Engineer: The target is a 5'-deoxynucleotidase from Parabasalia.

Target sequence: MSTKYDRAIELCGVLKRIPRTGWVRNKVNDPESVADHSMRVSFLAMILCPPDLNKDKAVQMALIHDLAESIVSDITPLDGVTHEDKYQRENNAWTQISQSLNNDEMQKMWQEMEEGKTREARFVFELDKLEMLIQAEEYENLQPGLDLTQFFKGYKGFAGYDDFFTFKETKEVYDAIIERRKAKEK

Starting minibinder: ESEAERERKLAIRLLEEFIKNPDPELAELRKQAAEELERVKKMPDDSIHIEYKRVFDQYMGALQGI

Modelled complex:
């Protein structure tokens, strides 16, 4: 006997089995799953949320932000797919999930993150990148000779201009990562 | 400076830096980036937030190898 929850439960399980492509491509020995990444983005939202943002919304948005990857293949920058086509493929996957649940609340949170207009959406976008940097530093520490330097470029002083991280809390964590890495290079 | 103005500038700078990268594997993406650069300069402020996120993810991700 099936329930209306069964498809979403299954897809969440698929995320636990998809390795993050960036780590696979960069020869990380035991790459995290998409689900591992999503869990830590949600955890970072819990502990870093500024007092004036909606914490429950940020945590939920972070938790579900990559769930469509369980349906759509990993669309890489080199696949020749436009931004609009990528959005439409992901939104169609979300429509399938929302229809199976008869509930579109998660799809609306994903759409809000993609639109980037709210401060919660911007915060979660920053956390998504911050989690990747935390993970990259951990992999460099665990795997001697691994060089993930390219992952850290572009977040500060890019082309002599604004920093990517704009919240006090995300900046503090980012700056600590960068200071630790500089100390290791000396 | 508004958030949209800041994001437009960052998207333009990222696209400009990407176009300068001579890696032959990126040749098709450099052509795409050049077209997107011209659109980003002209698009309305209400469109820039989603476009900035998309430009960052696509072109920074390509430079990062992910």
């Amino acid at each position: 006997m099936s329930t209306k929850y069964d498809r979403a439960i299954e897809l969440c399980g698929v995320l636990k089995r998809i390795p993050r492509t960036g780590w696979v491509r960069n020869k990380v020995n035991d790459p995290e799953s998409v689900a591992d990444h999503s869990m830590r983005v949600s955890f970072l939202a819990m502990i870093l949320c500024p007092p004036d943002l909606n914490k429950d919304k940020a945590v939920q948005m972070a938790l579900i932000h990559d769930l469509a990857e369980s349906i759509v293949s990993d669309i890489t920058p080199l696949d020749g797919v436009t931004h609009e086509d990528k959005y439409q493929r992901e939104n169609n996957a979300w429509t399938q999930i929302s229809q199976s649940l008869n509930n579109d609340e998660m799809q609306k949170m994903w759409q809000e993150m993609e639109e980037g207009k709210t401060r919660e959406a911007r915060f979660v976008f920053e956390l998504d990148k911050l989690e990747m940097l935390i993970q990259a530093e951990e992999y460099e520490n665990l795997q001697p000779g691994l060089d993930l330097t390219q992952f850290f470029k572009g977040y500060k002083g890019f082309a002599g201009y604004d920093d990517f991280f704009t919240f006090k809390e995300t900046k503090e964590v980012y700056d600590a990562i960068i200071e630790r890495r500089k100390a290791k290079e000396k | 400076e508004s958030e949209a103005e800041r994001e437009r500038k960052l998207a333009i700078r990222l696209l400009e830096e990407f176009i300068k990268n001579p890696d032959p594997e990126l040749a098709e993406l450099r052509k795409q980036a050049a077209e997107e650069l011209e659109r980003v300069k002209k698009m309305p402020d209400d469109s820039i937030h989603i476009e900035y996120k998309r430009v960052f993810d696509q072109y920074m991700g390509a430079l990062q190898g992910i």

Analyst: All structures here are computed, and every verdict on binding comes from assessing those models, not from measurement.

Engineer: What happens with E25I and D46N? The binder's Glu25, in a loop, grazes the target's Leu78, and its Asp46, on helix 3, grazes Lys117.

Analyst: Predicted binding is much weaker, with no reliable placement of the binder. Both substitutions remove a negative charge, but such faint contacts don't explain the loss.

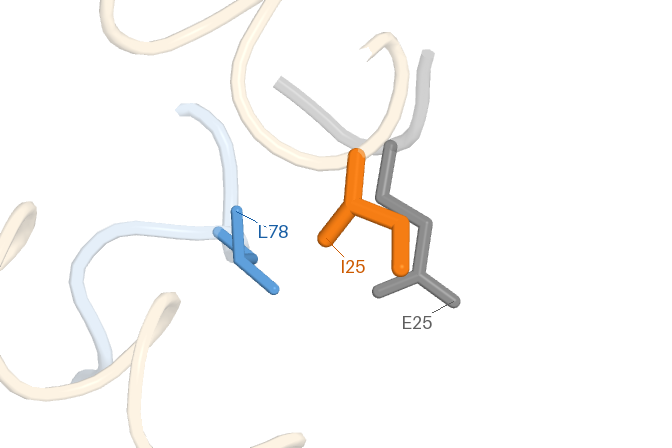
E25I near the target's Leu78, with the variant laid onto the earlier pose, the old side chain gray, the new one orange and target residues blue. In every panel, a dashed line is a polar contact in that particular model; the text follows the consensus of the predictions, so the two can differ.

Engineer: And F56R with G61P, both on helix 3? Phe56 rests against the target's Phe125, Lys129, Tyr155 and Phe164, while Gly61 skims Pro77.

Analyst: The modelled interface deteriorates, and the binder sits differently. Arg56 keeps Phe164 and hydrogen-bonds to the backbone of Asp162, but lies near the target's like-charged Arg122. Pro61 meets Gly154. A charge in an aromatic patch and a proline in a helix are both plausible costs.

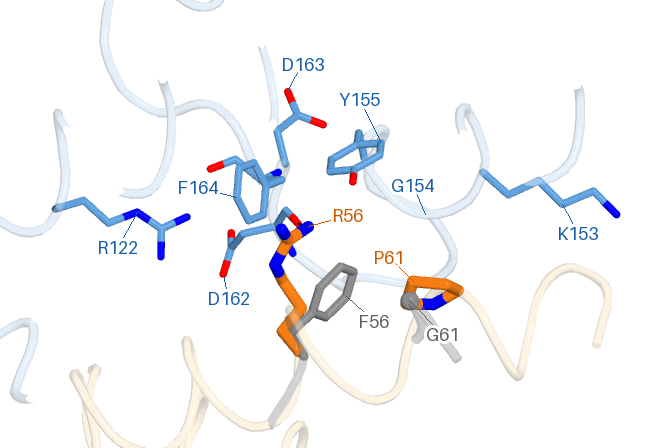
F56R and G61P near the target's Arg122, Gly154, Asp162 and Phe164, with the old binder laid onto the new pose.

Engineer: How does L14M fare? Leu14, on helix 1, leans on the target's Phe158.

Analyst: It is predicted to be strongly deleterious, and the docking becomes uncertain. Methionine is also hydrophobic, so leucine's branched shape may matter, either against Phe158 or within the binder's own fold.

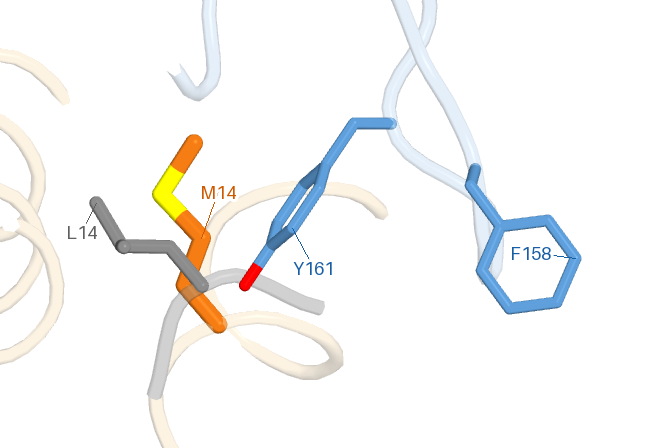
L14M with the target's Phe158 and Tyr161.

Engineer: What about R54S, Q64Y and I66Q? Arg54 touches the target's His83 and Tyr87 and forms a salt bridge with Glu84. Gln64 hydrogen-bonds to Tyr155 and the Phe151 backbone. Ile66 contacts Met132 and Phe151, and its backbone bonds to Arg25.

Analyst: Predicted affinity is far lower, and no dependable pose emerges. Serine is probably too short for Arg54's contacts, and tyrosine lacks glutamine's hydrogen-bonding amide, but the effects can't be separated.

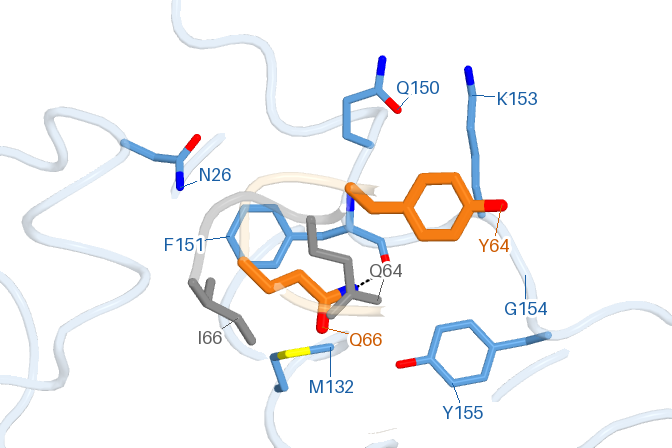
I66Q and Q64Y near the target's Met132, Phe151 and Tyr155.

Engineer: Take R6L, L10F and K53L. Arg6 and Leu10 touch the target's Asp162, with Arg6 also near the positive Arg122. Lys53 lies along Met113, Glu114 and Phe125, pairing its charge with Glu114.

Analyst: Predicted binding is weaker, and the binder's position is unclear. Leu53 cannot make that salt bridge, which may contribute, though the helix 1 substitutions could too.

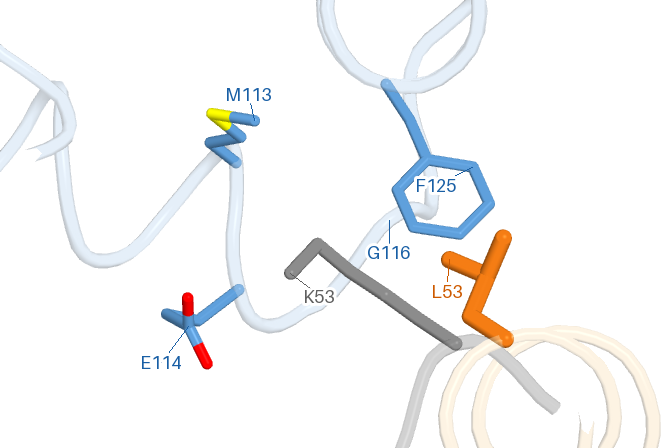
K53L with the target's Met113, Glu114 and Phe125.

Engineer: What do L14A and G65E do? Leu14 contacts the target's Phe158, and the backbone of Gly65, in the binder's tail, hydrogen-bonds to Asn26.

Analyst: The modelled interface deteriorates sharply, leaving no trustworthy pose. Alanine gives up most of leucine's packing surface, and glutamate may restrict a tail that needs glycine's flexibility. The baseline is still the starting design.

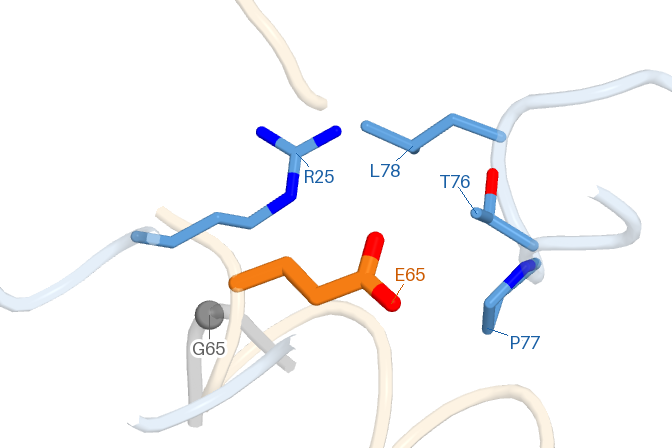
G65E near the target's Arg25, Thr76, Pro77 and Leu78.

Engineer: And K53R with M60L? Lys53 has its salt bridge to the target's Glu114, beside Met113 and Phe125, and Met60 sits against Gly154.

Analyst: Predicted binding is stronger, so this becomes the baseline. Arg53 keeps lysine's partners, Leu60 rests on Tyr155, and the binder's Tyr52 gains Phe125, although its Arg13 loses Ala159. Helix 3 may fit the aromatic patch more snugly, but neither substitution can be credited alone.

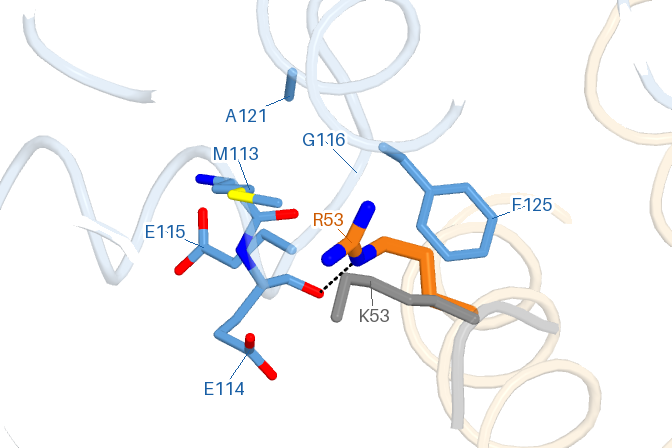
K53R among the target's Met113, Glu114, Ala121 and Phe125.

Engineer: How about I50M? Ile50, on helix 3, nestles against the target's Glu114 and Glu115, with a backbone-to-backbone hydrogen bond to Glu115.

Analyst: Predicted affinity is much higher, and Met50 is carried forward. Its partners are unchanged, so the contacts don't explain the gain. An unbranched, flexible side chain may fit better here, and methionine generally suits helices better than isoleucine does.

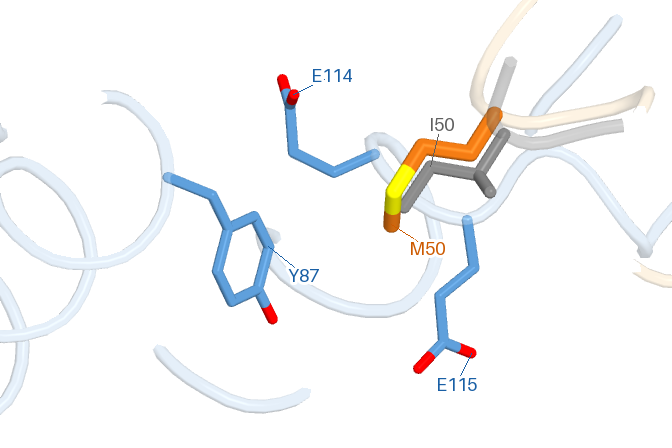
I50M with the target's Tyr87, Glu114 and Glu115.

Engineer: What of L29M and D57Y? Leu29, on helix 2, just brushes the target's Pro77, and Asp57 forms a salt bridge with Lys129.

Analyst: The pair is predicted to be strongly deleterious. Met29 makes no consistent contact. Tyr57 touches Thr76, Pro77, His83 and Lys86 and bonds to the Thr76 backbone. Those contacts may not repay the lost salt bridge, though Met29 could also be costly.

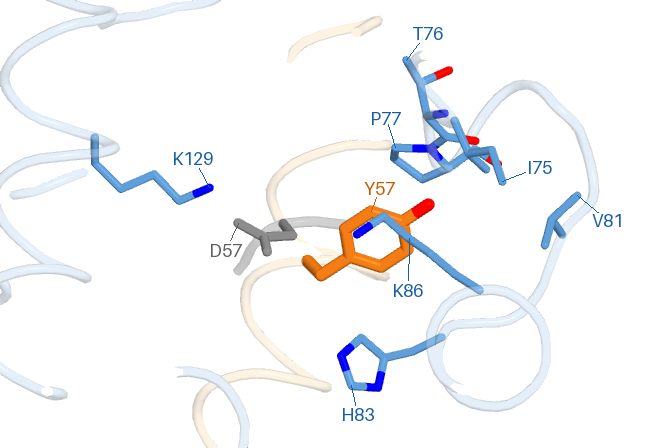
D57Y near the target's Thr76, Pro77, His83, Lys86 and Lys129.

Engineer: Consider R6M, Q64Y and G65R. In this baseline, Arg6 touches the target's Thr166 and bonds to the Asp163 backbone. Gln64 lies against Gln150 and Phe151, bonding to Tyr161 and the Phe151 backbone. Gly65 bonds to Asn26.

Analyst: Predicted binding is far weaker. Met6 loses steady contact, Tyr64 merely rests on Gln150 and Lys153, and Arg65 only skims Asn26 and Gln150. The binder's Asp46 also loses a salt bridge with Lys117. The missing hydrogen bonds are a likely cause.

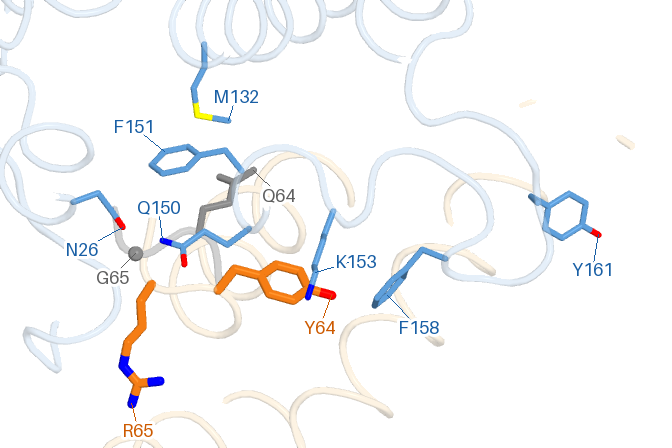
Q64Y and G65R near the target's Asn26, Gln150, Phe151 and Lys153.

Engineer: And R53L alone? Arg53 pairs with the target's Glu114, bonds to the Met113 backbone and lies against Phe125.

Analyst: The modelled interface deteriorates greatly. Leu53 keeps only Phe125, and the binder's Met50 loses its backbone bond to Glu115, as Asp46 loses its salt bridge. This position seems to need a long side chain with a positive, hydrogen-bonding tip, which may also steady its neighbors.

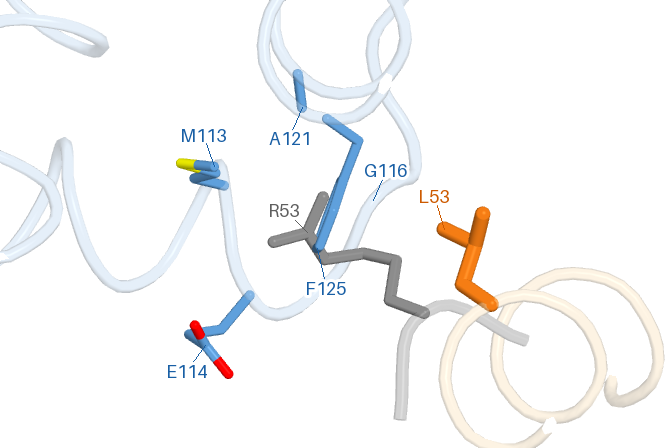
R53L with the target's Met113, Glu114 and Phe125.

Engineer: What does L14Q do? In the current baseline, Leu14 has no consistent contact with the target.

Analyst: Predicted affinity is lower. Gln14 has none either, but the binder's Glu17 loses Phe158 while Arg13 picks it up, and Glu1 approaches the like-charged Asp162. Since methionine also fares poorly here, leucine may help position helix 1.

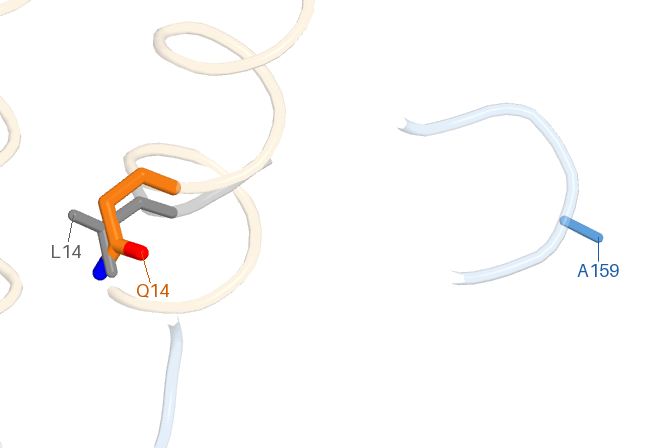
L14Q near the target's Ala159.

Engineer: How do R13H, E17L and E36H fare? Arg13 has a salt bridge with the target's Asp163. Glu17 touches Phe158 and bonds to the Ala159 backbone. Glu36, on helix 2, hydrogen-bonds to His83.

Analyst: Together they are predicted to be highly deleterious. His13 rests on Phe158 and Tyr161, Leu17 keeps only Phe158, and His36 has no steady partner. Trading polar bonds for packing probably suits this surface poorly, though no single loss is isolated.

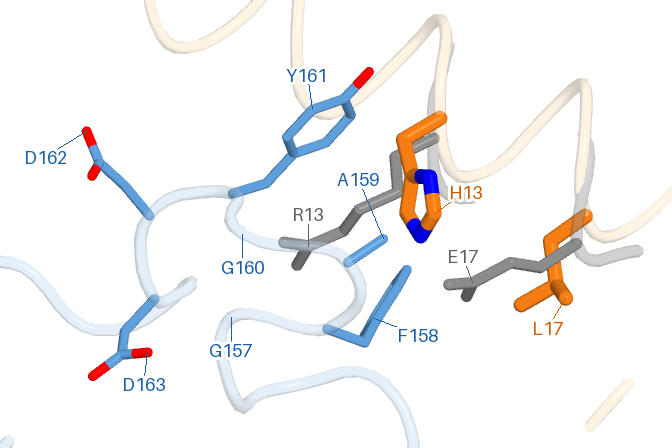
R13H and E17L along the target's Phe158, Ala159, Tyr161 and Asp163.

Engineer: What about R6H, K9R and I66Q? Arg6 touches the target's Thr166 and bonds to the Asp163 backbone, while Lys9 has no steady partner. Ile66 contacts Gly22 and Phe151, its backbone bonding to Arg25.

Analyst: The modelled interface improves, making this the new baseline. His6 keeps the Asp163 bond, and Arg9 forms a salt bridge with Asp162. Gln66 keeps the Arg25 bond and lies against Pro77, Met132 and Phe151. The added charge pair may help, but the credit can't be divided. I66Q also appeared in a much poorer variant, so its effect alone is unknown.

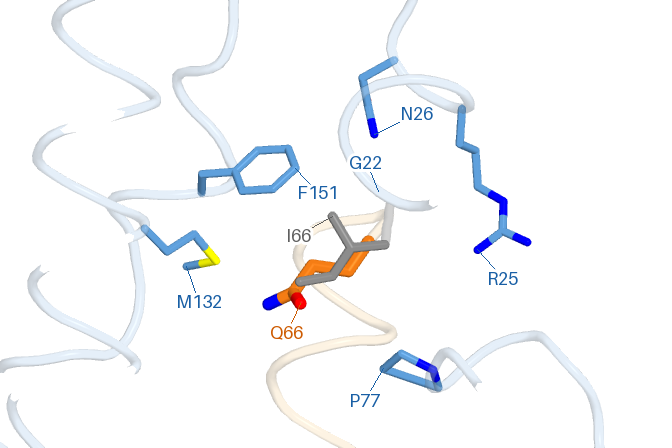
I66Q among the target's Arg25, Pro77, Met132 and Phe151.

Engineer: And R54Q? Arg54 now rests on the target's His83 and hydrogen-bonds to it.

Analyst: It is predicted to be neutral, so the baseline keeps arginine. Gln54 still lies against His83 without the bond, suggesting that neither the bond nor the charge is essential.

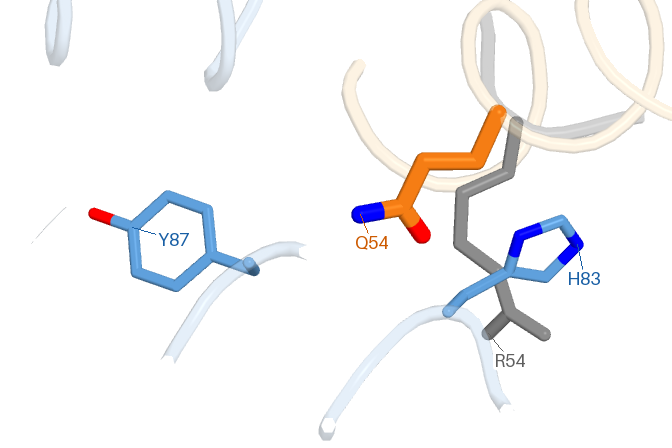
R54Q with the target's His83 and Tyr87.

Engineer: What if R54Q comes with D57N and Q58K? Besides Arg54's contact with the target's His83, Asp57 touches Phe125 and pairs with Lys129, and Gln58 bonds to the Pro77 backbone.

Analyst: Predicted binding is weaker. Gln54 stays on His83, Asn57 makes only a hydrogen bond with Lys129, and Lys58 touches Pro77 and His83 while bonding to the Val81 backbone. The binder's Glu3 and His6 lose their links to Arg122 and Asp163. Since R54Q alone is neutral, the cost probably comes from the others, perhaps from removing Asp57's charge.

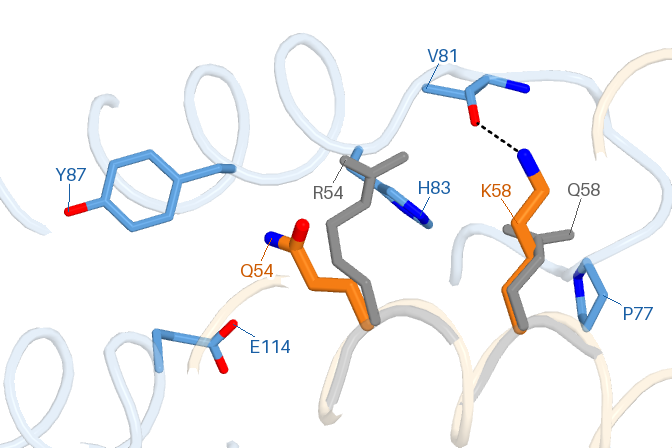
R54Q and Q58K near the target's Pro77, Val81 and His83.

Engineer: How does H6Y do? His6 hydrogen-bonds to the backbone of the target's Asp163.

Analyst: Predicted affinity is about the same, and His6 stays. Tyr6 bonds to the same backbone, as arginine did, so hydrogen bonding may matter more here than shape.

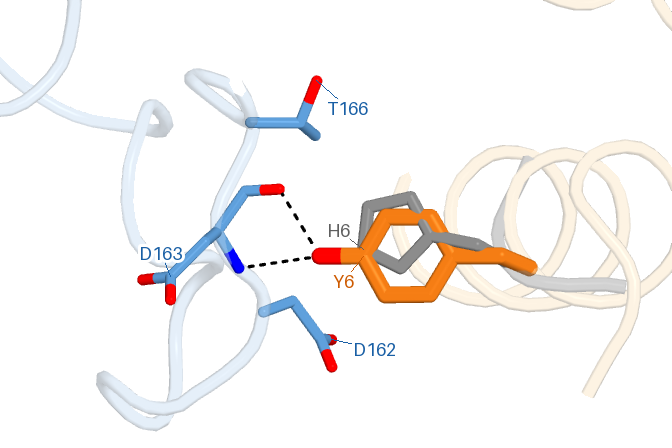
H6Y with the target's Asp162, Asp163 and Thr166.

Engineer: And L29W? Leu29 makes only glancing contact with the target's Pro77 and Leu78.

Analyst: Predicted binding is much weaker. Trp29 does rest on Pro77, but the binder's Glu3 loses its salt bridge with Arg122, and Leu14 loses Phe158. The bulky ring may shift the binder's helices, sacrificing contacts elsewhere.

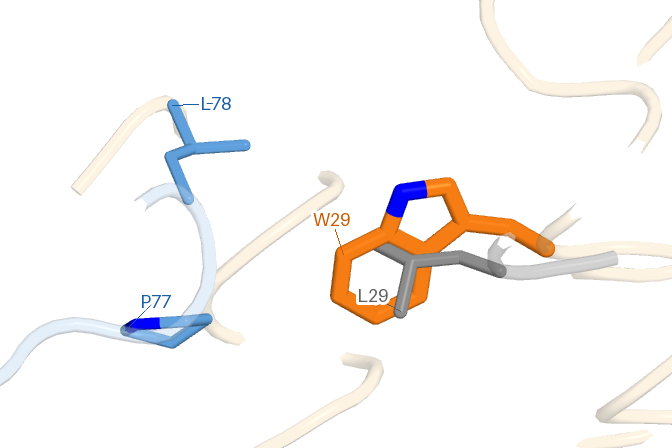
L29W beside the target's Pro77 and Leu78.

Engineer: Which design comes out best overall?

Analyst: The one carrying R6H, K9R, I50M, K53R, M60L and I66Q. Its predicted binding is far stronger than the starting design's, and its interface is modelled with confidence.

Final sequence: ESEAEHERRLAIRLLEEFIKNPDPELAELRKQAAEELERVKKMPDDSIHMEYRRVFDQYLGALQGQ

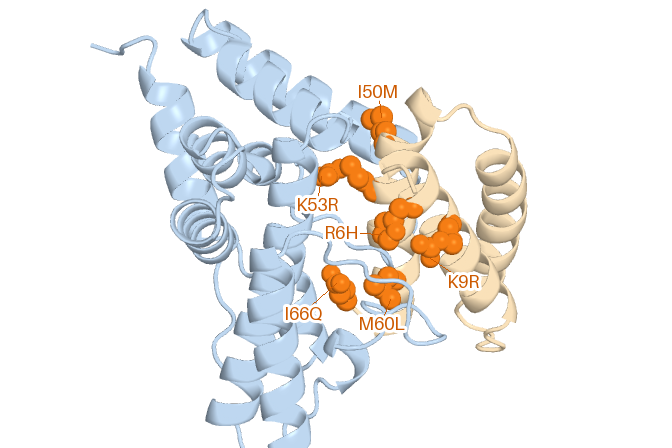
The final complex, with the target pale blue, the binder pale orange and side chains that differ from the start as orange spheres.

Engineer: What does this target want from a binder?

Analyst: The predictions favor an interface centered on helix 3. Binder position 50 prefers methionine, against the target's Tyr87, Glu114 and Glu115. Position 53 suits a long, positive side chain that reaches the Met113 backbone across Phe125. Tyr52, Phe56 and Leu60 cover the target's aromatic Phe125, Phe164 and Tyr155, and Asp57 supplies a negative charge for Lys129. Position 54 accepts arginine or glutamine.

At the binder's far end, the favored arrangement has Gln64 hydrogen-bonding around the target's Phe151, with the backbones of Gly65 and Gln66 bonding to Asn26 and Arg25. On helix 1, it has arginines at 9 and 13 facing the target's Asp162, a hydrogen-bonding side chain at 6, and leucine at 14.

The clearest things to avoid are replacing Leu14, putting leucine at 53 and putting tryptophan at 29. Variants that remove Asp57's charge, put tyrosine at 64 or replace Gly65 also have lower predicted affinity, though always alongside other substitutions. Extra packing is generally not favored when it costs salt bridges or hydrogen bonds.